Q: The target is adenosylhomocysteine nucleosidase from Eubacteriales: MNKILIVSALYQEIEAVEHYIEGKSDWKKISANWYVNDKSKKEVFVKVLGVGKVNAAIGTTDAINQVNPDLIVNVGVAGGLDDKLSVGSLVIGTDYVQVDLKTILPENMPVINDTPDYIIEKLSEIAKKKALDYKTGRIATGDFVLYEGRKRRQIKREYNPLAFDMETAAVAQVATAKGIDFVGIRSFSDMANKKTITKLSSNIQKGKNQELRKKVFSEPVELILDYIDIA

The starting binder is a nanobody: QVQLQESGGGLVQPGGSLRLSCAASGFTFIFALESWVRQAPGEGREWVSTIVVIGGSTYYADSVEGRFTIARDNVKNTLYLLMDSLKSDDTAVYYCARLEVLHLVVLNEYWGQGTQVTVSS

Where does it sit?

A: Numbering each chain sequentially, without an antibody scheme, its CDR3 reaches among target L10, V77, S189 and F217. CDR1, CDR2 and the framework cover target Y147 and the helix carrying I197, L200 and S201. All structures and binding effects here are predictions, not measurements.

Q: Binder V101 has no steady contact, and V106 grazes target L200 and R213. Would one expect V101I/V106P to bind less well than the start, our first baseline?

A: No, comparable binding is expected, so the baseline stays. I101 grazes target L200 and P106 rests against L200 and N209, without evident benefit.

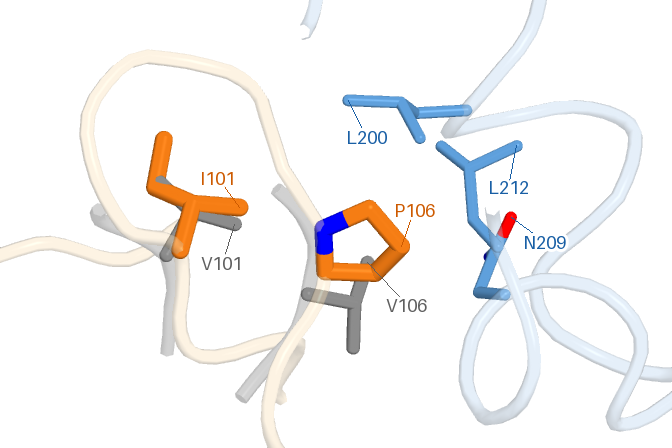
V101I/V106P near target L200 and N209, with old side chains gray, new ones orange and target residues blue. Here and below, any dashes link polar atoms that lie close in one sampled model; the discussion ignores those that don't recur across predictions.

Q: Binder S57 lies against target Y147 and hydrogen-bonds to it. How does S57N affect binding?

A: Hardly at all, by prediction. Asparagine keeps both interactions, probably an even trade of small polar groups.

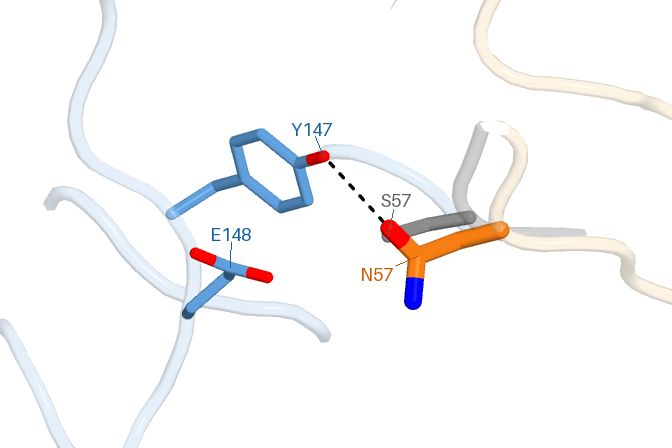
S57N beside target Y147 and E148.

Q: Binder V52 touches target Y147 and I197, while L104 meets V145, D190, T196 and I197. Should V52N/L104G be avoided?

A: As a pair, yes: predicted binding drops. No reliable structure emerges. Polar asparagine may suit its greasy neighbors poorly, but the two effects cannot be separated here.

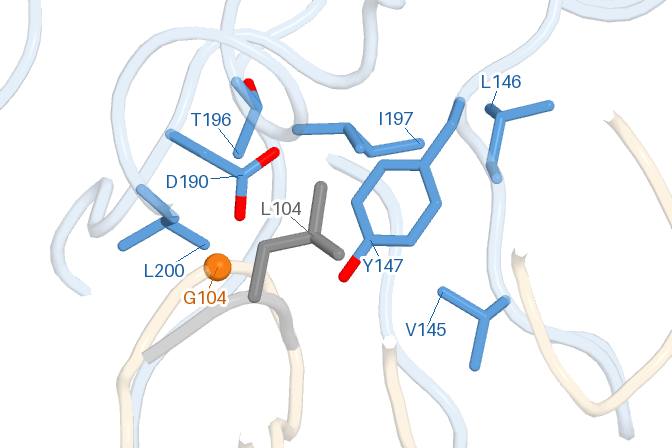
L104G among target V145, D190, T196 and I197.

Q: Binder L102 touches target L10, E13 and V51. With S57 also changed beside target Y147, is S57F/L102N tighter or looser?

A: Neither; predicted affinity is about the baseline's. F57 touches target Y147 without a hydrogen bond, N102 keeps only L10, and binder W47 loses its backbone hydrogen bond to target Q205. The lost interactions seem dispensable here.

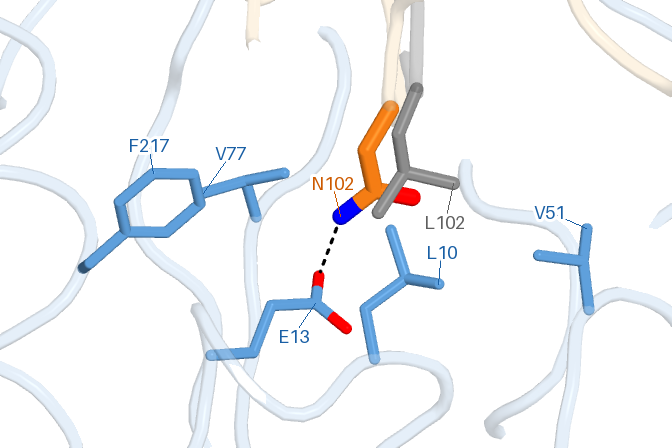
L102N near target L10, E13 and V51.

Q: Binder H103 sits against target V77, D165 and M166, with a backbone hydrogen bond to S189. Would one expect weaker binding from S57I/H103D, which also replaces that serine?

A: Yes, weaker binding is expected, with no dependable placement. Since position 57 tolerates other changes, the likelier cause is aspartate's negative charge near target D165.

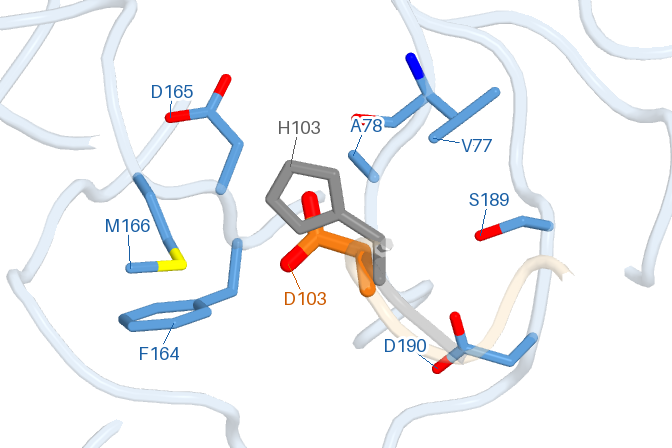
H103D near target V77, D165 and M166.

Q: Binder L33 leans on target I197 and L200, adjoining the patch under binder L104. What does L33H/L104Q do to binding?

A: It harms predicted binding greatly. The geometry is uncertain, but both edits bring polar groups to a largely hydrophobic surface, where shedding water could be costly.

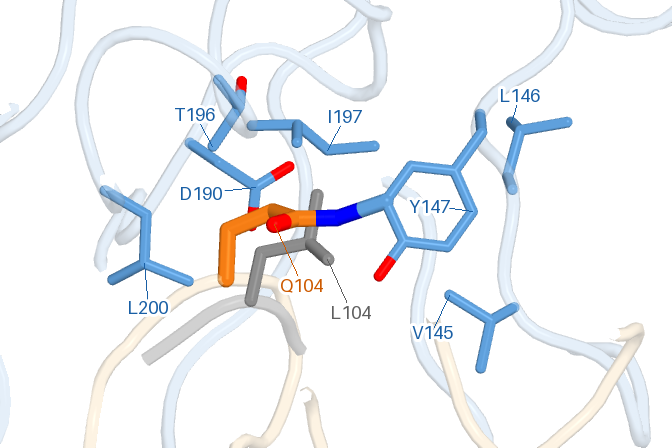
L104Q among target V145, I197 and L200.

Q: Binder F31 touches target V145 and Y147, sharing V145 with binder L104. Should F31V/L104F be avoided?

A: Not necessarily; it is predicted to be neutral. V31 keeps target V145, while F104 gains Y147 and L200 and gives up D190. The larger side chain may offset the smaller.

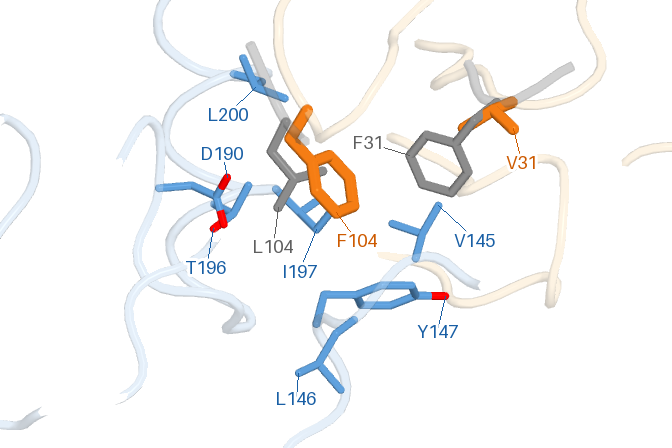
F31V/L104F around target V145, Y147 and L200.

Q: L33V shortens the binder leucine lying on target I197 and L200. Tighter or looser?

A: Neither, as modelled. Valine only brushes those residues, suggesting close packing there is optional. The start remains the baseline.

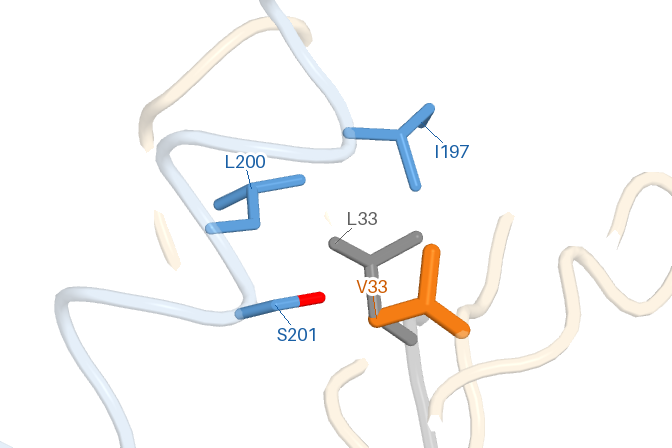
L33V beside target I197 and L200.

Q: Binder Y59 rests on target I197 and T198, and V106 grazes L200 and R213. Would one expect Y59L/V106P to bind less well?

A: No, better binding is expected, and this design becomes the baseline. L59 keeps both helix contacts; P106 meets target L200 and N209, with a backbone hydrogen bond to R213. Proline may steady CDR3, but it was neutral alongside V101I, so neither edit earns sole credit.

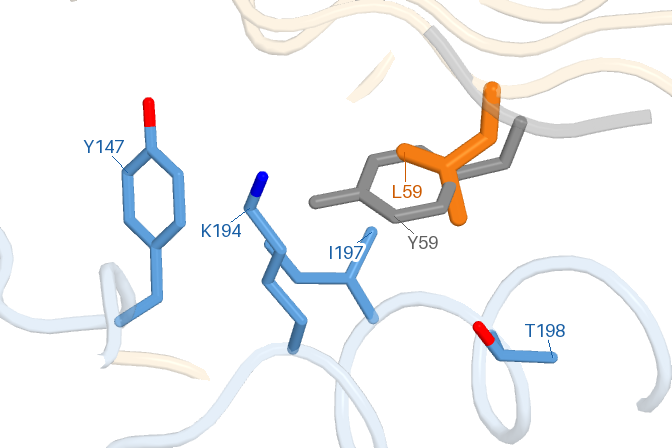
Y59L against target I197 and T198.

Q: Binder L104 now touches target V145, D190, T196, I197 and L200. How does L104G alone affect binding?

A: Positively, by prediction, and it joins the baseline. G104 makes backbone hydrogen bonds to target S189 and D190, although binder S57 loses hold of target Y147. Small, flexible glycine probably lets the backbone approach these partners. That casts suspicion on V52N in the earlier pair, though the baseline differed.

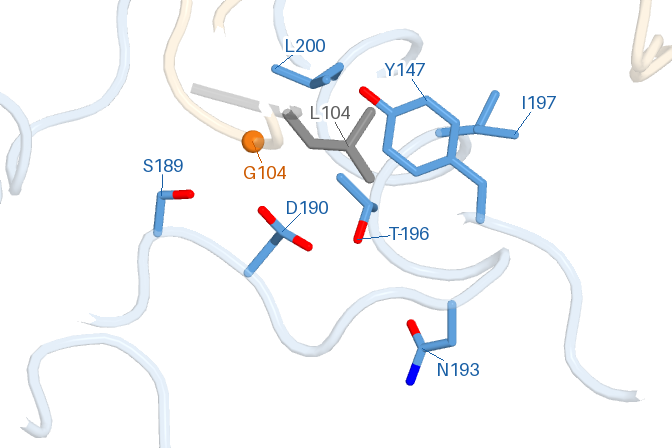
L104G near target S189 and D190.

Q: V52P/G104L replaces that hydrogen-bonding glycine and the binder valine on target Y147 and I197. Should it be avoided?

A: Yes, predicted binding falls sharply. L104 regains its packing but loses the hydrogen bonds, and P52 loses target I197. Undoing the glycine probably hurts, and proline may add to the cost.

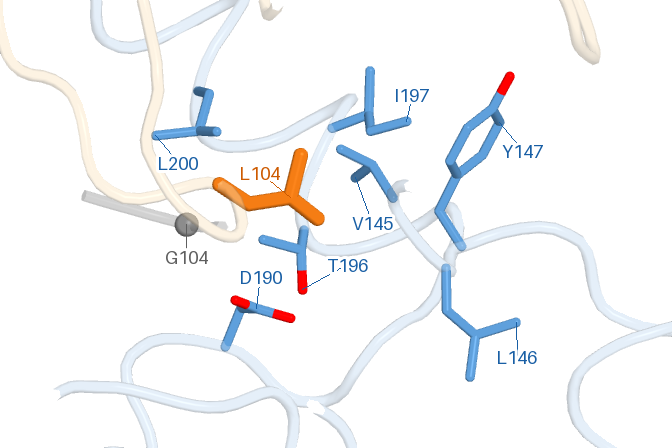
G104L among target V145, D190 and I197.

Q: Is V52D alone, at that same contact with target Y147 and I197, tighter or looser?

A: Much looser, as predicted. Aspartate loses target I197 and scarcely reaches Y147. This hydrophobic patch apparently accommodates a charge poorly.

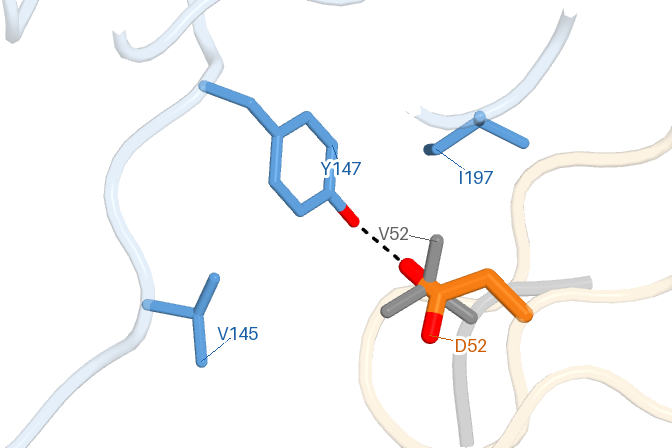
V52D near target Y147 and I197.

Q: Binder H103 now touches target V77, A78 and D165, with a backbone hydrogen bond to Y147. Would one expect H103F to weaken binding?

A: No, comparable binding is expected, and histidine stays. Phenylalanine keeps those interactions and adds target F164, suggesting either flat ring fits.

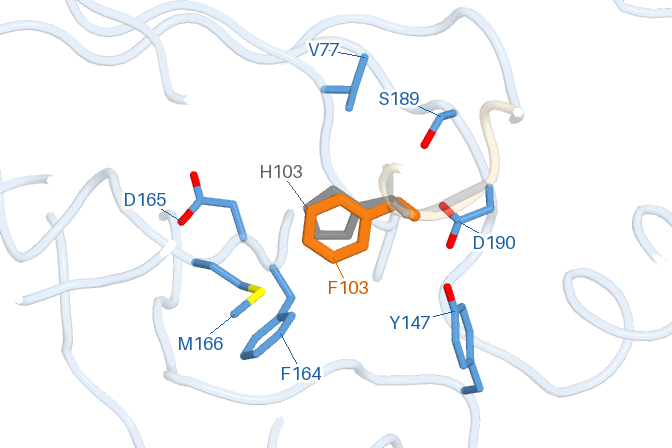
H103F near target V77, F164 and D165.

Q: H103V/G104Y replaces that ring and the binder glycine bonded to target S189 and D190. How is binding affected?

A: Very negatively, in the prediction, and no trustworthy arrangement emerges. Valine may underfill the ring's space, or tyrosine may keep the backbone from its partners.

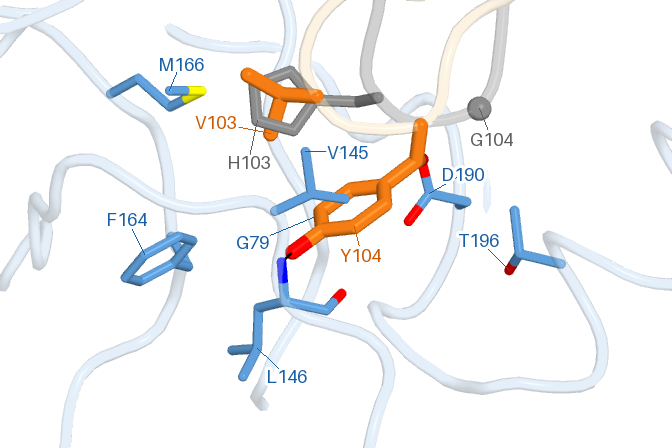
H103V/G104Y near target F164, M166 and D190.

Q: Binder I30 has no steady contact, while L102 touches target L10, E13 and V77. Should I30P/L102W be avoided?

A: No, it boosts predicted binding and becomes the baseline. W102 keeps those neighbors, adds target V51 and M166, and hydrogen-bonds to E13. Its broad ring and NH donor plausibly explain the gain, though P30, still without steady contact, could help by shaping CDR1.

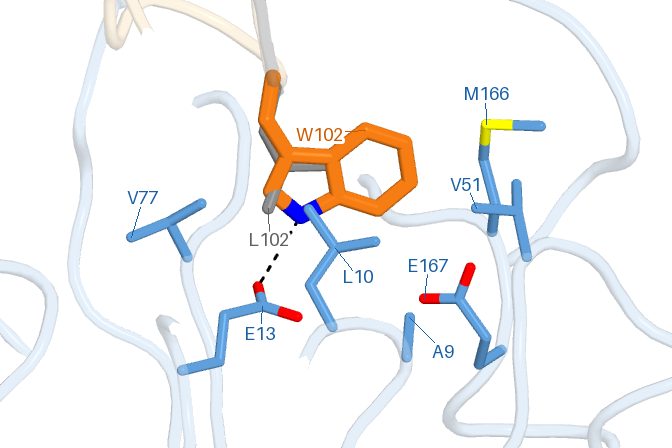
L102W among target L10, E13, V51 and M166.

Q: Binder V101 now rests against target L200. Is V101P tighter or looser?

A: Far looser, by prediction. Proline still touches target L200, and the contacts explain little, although binder L59 loses target T198. Proline's restricted backbone may strain CDR3.

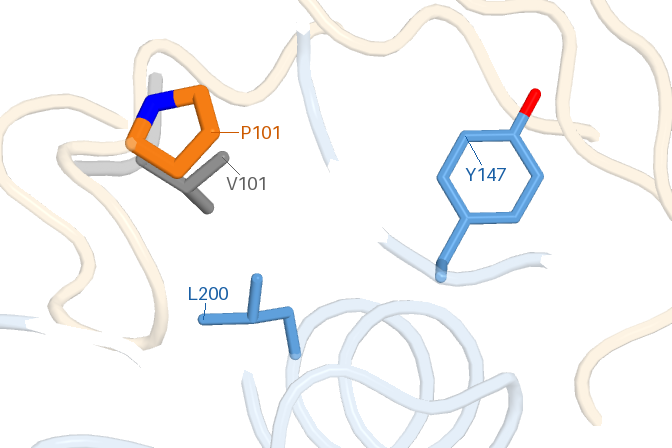
V101P near target Y147 and L200.

Q: Which design is best overall?

A: The one carrying I30P/Y59L/L102W/L104G/V106P. It is predicted to bind far better than the start, with moderate confidence in its interface: QVQLQESGGGLVQPGGSLRLSCAASGFTFPFALESWVRQAPGEGREWVSTIVVIGGSTLYADSVEGRFTIARDNVKNTLYLLMDSLKSDDTAVYYCARLEVWHGVPLNEYWGQGTQVTVSS

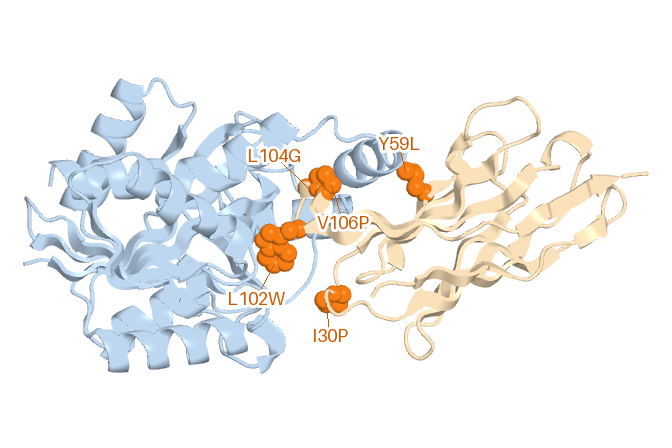
The final complex, with the target pale blue, the binder pale orange and side chains that differ from the start as orange spheres.

Q: What does this target want from a binder?

A: The predictions favor a CDR3 that combines packing with backbone hydrogen bonds: tryptophan at 102 against target L10, E13 and M166, histidine or phenylalanine at 103 by target V77 and D165, and glycine at 104 beside target S189 and D190. Binder V105 covers target R213 and F217, and P106 covers L200 and N209. In CDR2, they favor valine at 52 and leucine at 59 around target I197. Support for binder L59, W102 and P106 comes only from paired edits.

Binder position 57 is tolerant, and 33 accepts a smaller hydrophobic residue. The predictions argue against aspartate at 52 and proline at 101 and, less directly, against asparagine or proline at 52, aspartate or valine at 103, and polar replacements at 33 and 104 together. More side-chain contact is not always better: at 104, they prefer backbone hydrogen bonds to leucine's packing.